User: The target is glucose dehydrogenase from Chloroflexota: MELKGKTALVTGGGIRLGRAFALALAREGVNLVVHYNQSAAPAEETVQLAQDFGVKAVALKADFSDLSATQALFPQALEHFQCVDILINNAAIYLKDTGLETDLHTWETQFRINLQTPFLLIQAFANQLPKTQQGRVLNIADAQIRKPQPSHFAYRLTKIALVEMTRMFAAELAPDITVNALGLGIMLPLAGKEHIDLQAYAQQNIPLKRTGSPEIAVENALHLIKSDFTTGAFLRVDGGQYL

The starting design is a 73-residue minibinder: RELTPLEQAELFRRRLKAALDAGDSEAFEEALEEYMEHRREFHAGSTDPEVRAVLNQIAELYLEYITSFPHAN

Predicted structure:
């Protein structure tokens, strides 16, 4: 896919990796819908910096725990743009639990935000895309699903299901729309910044002996979006951590 | 006397570049915050190619900043 002049919707695009994905696309000449929930000022900052790249950008609020807000997101985006060519499902929550200790509220909230929302947004994306257009869906998953663990039980199930849903939509939405998943390992320093524990962790637990970076995440995301012959893929970018 | 939009943008670009090259994240964040506060004054839908080029360079510096891994070691 040629990127210049296209429009992308990036969920959670106001901060962290979502911001990096959004601005990297803007650098390539892609117009933006920056979705946010709580981080209005950072989302507006992302929009303004995207405009410095010379693209059109808007920030749109949606609380994905609210079905009406989720369903309104694409109609609101289409008030600003003729169509949306690229969807990045990046917004997610990561709540701690185990199978025996998770409650229905924690379970339902994670499934709603991490799985139902990408499902609903892919439907809306496919329905609004003109039949003469190519489309791209990128789902941000997690490399840790490769290794079963009792922690983050509901979260892991949502990401496992997201990867299978990626394959199912890739088959259904071909040939016009490709649907891929990016399985990320550690890309950012822990909050609070202290480098040393993360570096020691990587030396002991990651075959490549280092963590990734936002630059590495962006590079692999753009590759999947640009590729004309990749669909249904789950690309693991974890330094071999979850072999 | 007031600076032109081009001169203002170039001053911010130079400050951001210097902070990035020095690895001084506090100085970078401060310069960026001031840039964002004044941005509407000199970015106001400008079609001047020289202003656009400097704004694009500022966006490149910011993208480099947020995508760079700390290089202190």
């Amino acid at each position: 896919m040629e990127l210049k002049g296209k429009t992308a919707l990036v969920t959670g695009g106001g901060i962290r990796l979502g911001r990096a994905f959004a601005l990297a696309l803007a650098r390539e000449g892609v117009n933006l819908v920056v979705h946010y929930n709580q981080s209005a000022a950072p989302a507006e900052e992302t929009v303004q910096l995207a405009q410095d790249f010379g693209v059109k950008a808007v920030a749109l609020k949606a609380d994905f725990s609210d079905l009406s807000a989720t369903q309104a997101l694409f109609p609101q985006a289409l008030e600003h743009f003729q169509c949306v060519d690229i969807l990045i499902n990046n917004a997610a929550i990561y709540l701690k639990d185990t199978g025996l200790e998770t409650d229905l509220h924690t379970w339902e909230t994670q499934f709603r935000i991490n799985l139902q929302t990408p499902f609903l947004l892919i439907q809306a994306f496919a329905n609004q895309l003109p039949k003469t257009q190519q489309g791209r869906v990128l789902n941000i998953a997690d490399a840790q699903i490769r290794k079963p663990q009792p922690s983050h039980f509901a979260y892991r199930l949502t990401k496992i299901a997201l990867v299978e849903m990626t394959r199912m939509f890739a088959a259904e939405l071909a040939p016009d729309i490709t649907v891929n998943a990016l399985g990320l390992g550690i890309m950012l320093p822990l909050a609070g910044k202290e480098h040393i524990d993360l570096q020691a962790y990587a030396q002991q637990n990651i075959p490549l002996k280092r963590t990734g970076s936002p630059e590495i995440a962006v590079e692999n995301a753009l590759h999947l979006i640009k590729s004309d012959f990749t669909t249904g893929a789950f690309l693991r970018v974890d330094g071999g951590q979850y072999l | 006397r007031e600076l032109t939009p081009l001169e203002q943008a170039e001053l911010f670009r130079r400050r951001l570049k210097a902070a990035l090259d020095a690895g001084d994240s506090e100085a970078f964040e401060e310069a960026l915050e001031e840039y964002m506060e004044h941005r509407r004054e000199f970015h106001a839908g400008s079609t001047d190619p020289e202003v656009r080029a400097v704004l694009n360079q500022i966006a490149e510096l910011y993208l480099e900043y947020i995508t760079s891994f700390p290089h202190a070691n």

Where do they meet?

Model: Binder helices 2 and 3 lie across a mostly helical target surface, where nonpolar L23, L49 and F53 sit among charged R19, R27 and D52. All structures and binding effects here are computed, not measured.

User: Call the best design so far the parent sequence. Up, down or flat: how does the binder substitution R52H affect predicted binding?

Model: Down, so the parent sequence stays. R52, on helix 3, hydrogen-bonds to the backbone of target Q51 and D52. The mutant cannot be placed reliably, perhaps because histidine lacks arginine's reach.

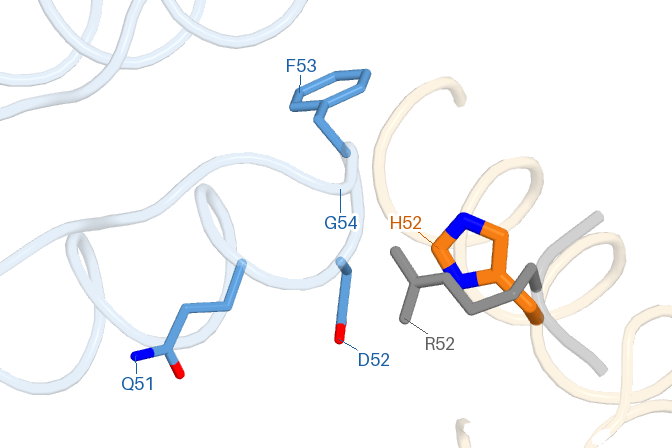
R52H near target Q51, D52 and F53, with the old side chain gray, the new one orange and target residues blue. Only one of the repeated predictions is pictured each time, with dashes for its possible hydrogen bonds; the text follows the consensus of the predictions, so the two can differ.

User: Does R39A do anything to predicted binding?

Model: Yes, it weakens it greatly and is dropped. R39, on helix 2, forms a salt bridge with target D52 and hydrogen-bonds to target Q51 and the Q48 backbone. Alanine's methyl group can do none of this, which may explain why the mutant has no dependable pose.

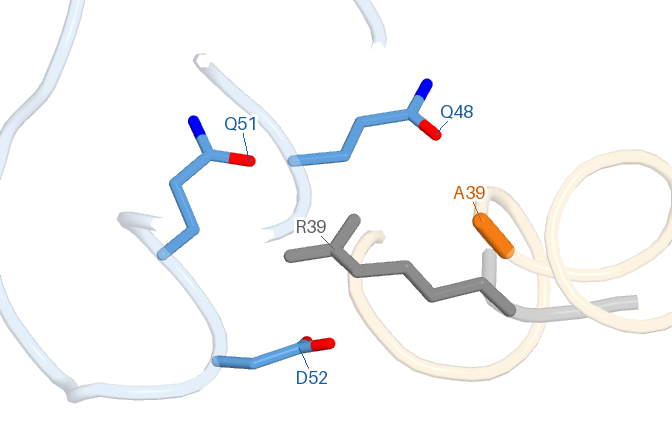
R39A beside target Q48, Q51 and D52.

User: Is the target expected to be bound less tightly after T67V?

Model: No, about equally tightly, so T67 stays. This helix 3 residue rests against target P214 and E215, as does the similarly shaped valine. A backbone-to-backbone hydrogen bond with E215 disappears, apparently at little cost.

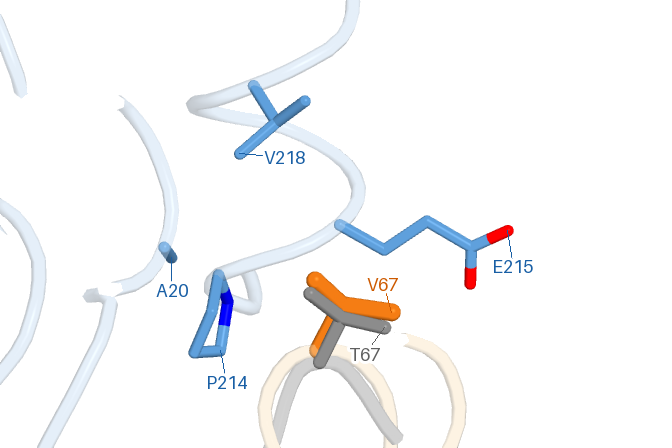
T67V with target A20, P214, E215 and V218.

User: True or false: with Y62L, the binder is predicted to bind less well than the parent sequence.

Model: True, far less well, so tyrosine remains. From helix 3, Y62 touches target R19, L23 and L49 and hydrogen-bonds to R19. The mutant's placement is uncertain, suggesting that a nonpolar side chain without the ring and hydroxyl is not enough.

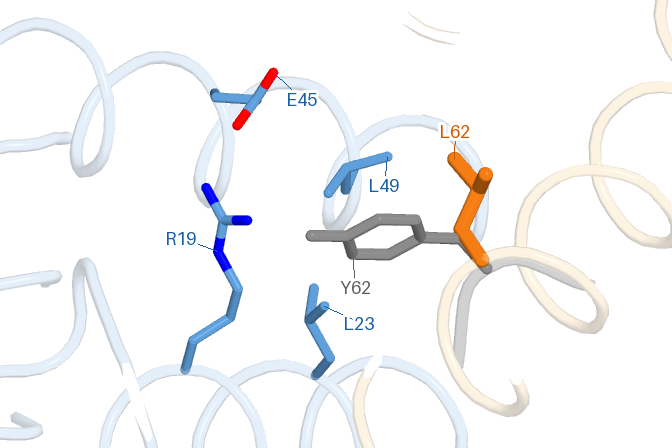
Y62L among target R19, L23, E45 and L49.

User: Is A59L predicted to improve on the parent sequence?

Model: No, it is a large step backward and is discarded. A59, on helix 3, sits against target D52 and F53. No convincing pose emerges with leucine, which probably crowds a space suited to a methyl group.

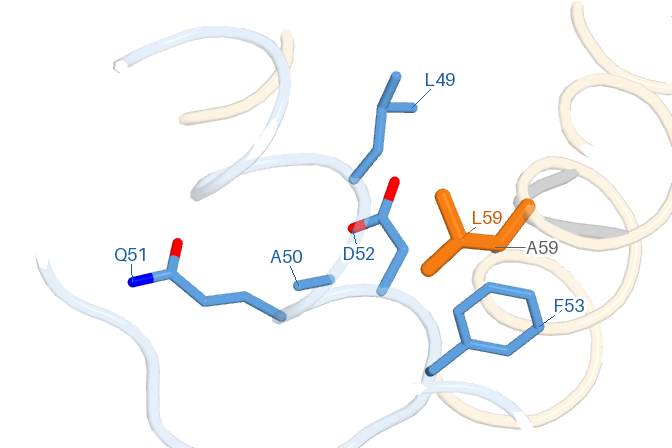
A59L laid onto the parent sequence's pose, near target L49, D52 and F53.

User: Up, down or flat: where does E60T take modelled binding?

Model: Down, so E60 is retained. This helix 3 glutamate lies against target R27 and F53 and forms a salt bridge with R27. Threonine, shorter and uncharged, only grazes F53, and binder R52 also loses its hydrogen bond to the target D52 backbone. Any of these losses could contribute.

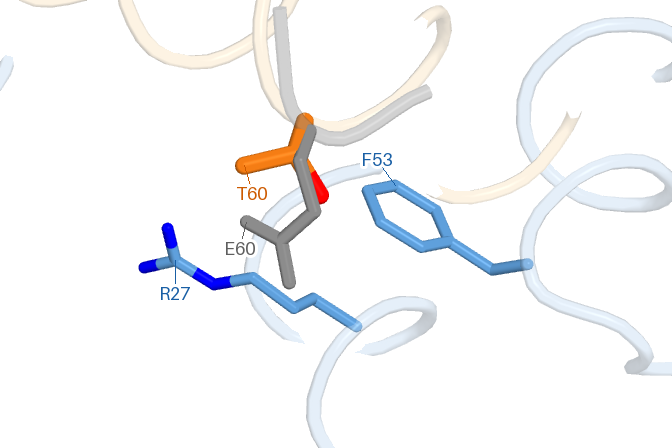
E60T beside target R27 and F53.

User: Does Y62R change predicted binding at all?

Model: Yes, it weakens it sharply and is set aside. Arginine can hydrogen-bond, but it would bring positive charge near target R19 and remove the ring that meets target L23 and L49. As with leucine, the pose is unresolved, so losing tyrosine's particular fit may be the shared cause.

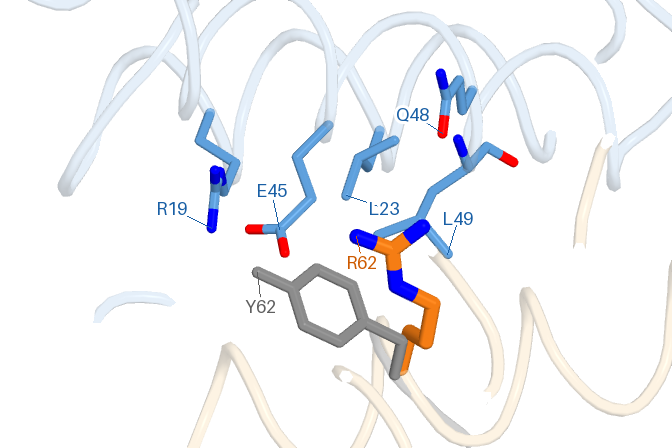
Y62R overlaid on the parent sequence's pose, near target R19, L23 and L49.

User: Should we expect a looser hold on the target after M36I?

Model: Yes, a looser hold is predicted, and methionine stays. M36 reaches from helix 2 to target E45, Q48 and L49. The mutant has no trustworthy placement; shorter, branched isoleucine may follow this surface less well than flexible methionine.

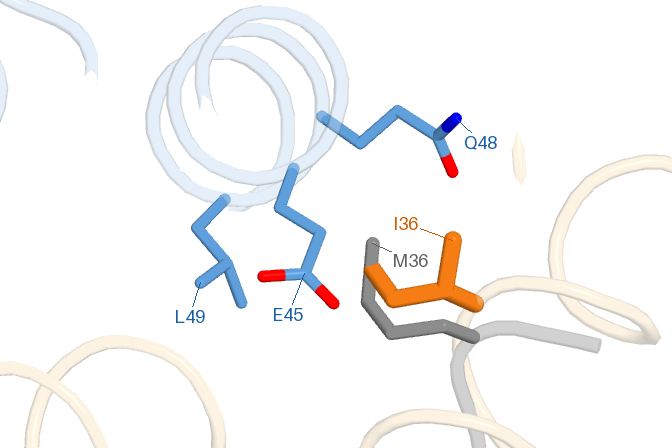
M36I next to target E45, Q48 and L49.

User: True or false: the E60R mutant falls short of the parent sequence in computed binding.

Model: True, it is predicted to bind less well and is not kept. Reversing the charge replaces the salt bridge to target R27 with possible repulsion, though the pose is too uncertain to confirm that. Threonine also does worse, so simply losing glutamate's contacts may matter.

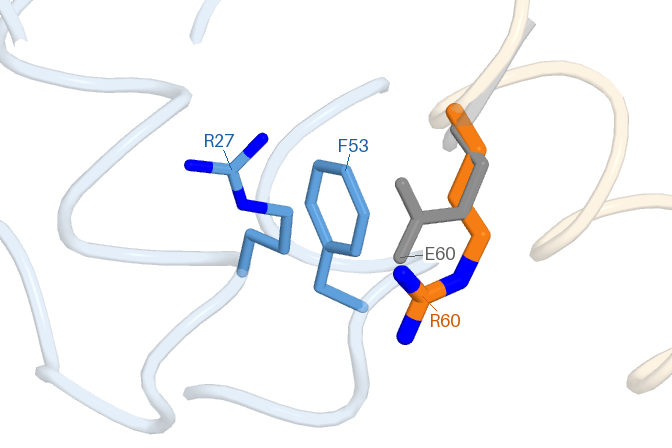
E60R with target R27 and F53.

User: Would L32F be a predicted improvement on the parent sequence?

Model: Yes, a large one, and this mutant becomes the parent sequence. On helix 2, L32 only brushes target E45 and L49, whereas phenylalanine settles against L49, plausibly covering more nonpolar surface.

Contacts also shift around target D52. Binder R52 trades its hydrogen bonds to the target backbone for a salt bridge with D52, binder N56 gains a hydrogen bond to the D52 backbone, and binder Y35 loses its bond to D52. The gain may reflect both the packing and this rearrangement.

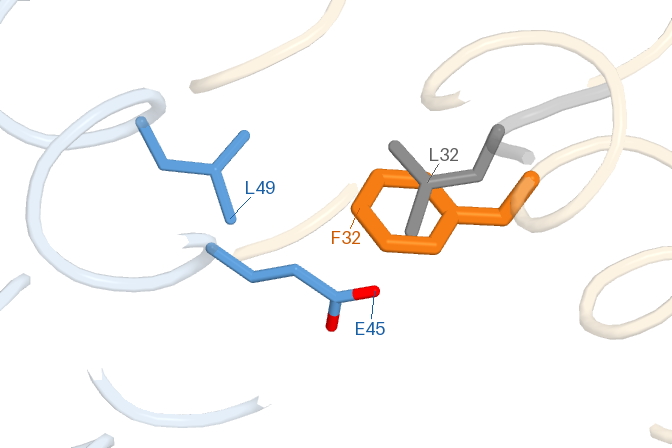
L32F beside target E45 and L49.

User: Up, down or flat: what is the prediction for S25A?

Model: Flat, so the parent sequence keeps S25. Neither serine nor alanine makes lasting contact with the target from this helix 2 position, which probably explains why the hydroxyl matters little.

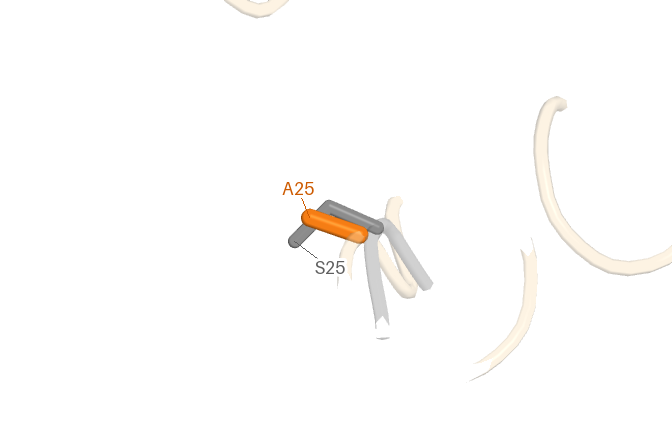
S25A, with no target residue close enough to draw.

User: Does F69Y have any effect on modelled binding?

Model: Not really, it is neutral and is not adopted. This binder loop residue has no consistent target contact, and adding a hydroxyl to its ring creates none.

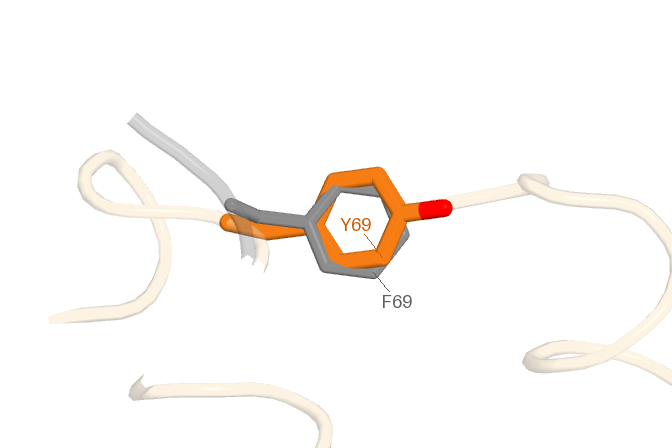
F69Y, with no target residue within drawing range.

User: Is binding expected to be less tight after R39N?

Model: Yes, much less tight, so arginine stays. In the current parent sequence, R39 lies along target Q48, hydrogen-bonds to its backbone and pairs with target D52. Asparagine, like alanine, gives no reliable pose, suggesting that the position needs length, positive charge or both.

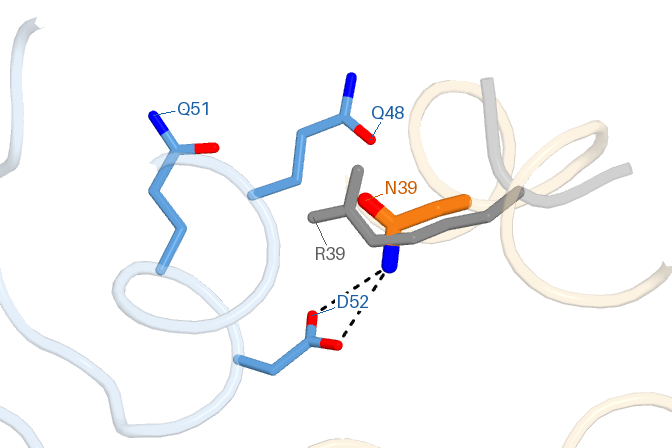
R39N near target Q48, Q51 and D52.

User: True or false: with N56R, predicted binding is weaker than for the parent sequence.

Model: False; it is predicted to bind better, and N56R joins L32F in the parent sequence. On helix 3, N56 hydrogen-bonds to the backbone of target D52. Arginine bonds to the backbone of target F53 instead and also leans on that residue, so its longer chain seems to add packing while still supplying a hydrogen bond.

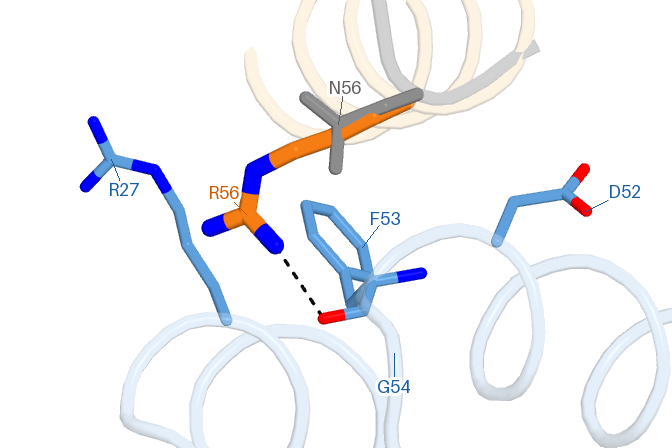
N56R among target R27, D52, F53 and G54.

User: Is the E33A mutant predicted to be an advance on that parent sequence?

Model: No, it is roughly equal, and E33 remains. Although it neighbors binder F32 on helix 2, neither glutamate nor alanine steadily engages the target, so the charge appears to contribute little.

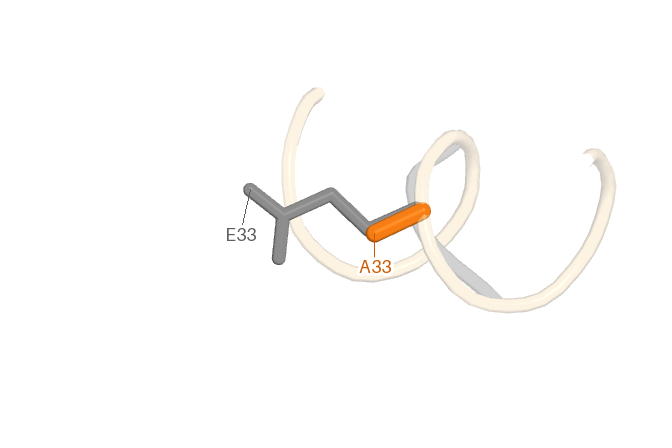
E33A, with no target residue near enough to show.

User: Which design is best overall?

Model: The one carrying L32F and N56R, which has a confidently modelled interface and is predicted to bind far better than the start: RELTPLEQAELFRRRLKAALDAGDSEAFEEAFEEYMEHRREFHAGSTDPEVRAVLRQIAELYLEYITSFPHAN

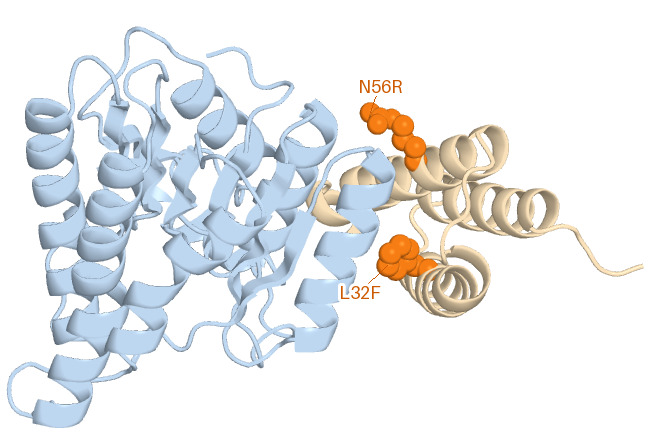
The final complex, with the target pale blue, the binder pale orange and the side chains changed by L32F and N56R as orange spheres.

User: What does this target want from a binder?

Model: The predictions favor close packing around target L49 and F53, bordered by long, positively charged side chains. Around L49, that means phenylalanine at binder position 32, flexible methionine at 36 and tyrosine at 62, which also hydrogen-bonds to target R19. Against F53, they favor small alanine at binder position 59 and arginine at 56. Binder R39 and R52 both pair with target D52. Glutamate is preferred at binder position 60, although its salt bridge to target R27 is absent from the final model.

Binder L63 and I66 extend the packing along the target helix carrying R19, but no substitution probes them. Binder position 67 accepts threonine or valine, and the changes at 25, 33 and 69 make little difference.

Above all, the predictions argue against shortening binder R39, putting leucine's bulk at 59, or exchanging Y62 for leucine or arginine. They also disfavor isoleucine at 36, histidine at 52, and threonine or arginine at 60.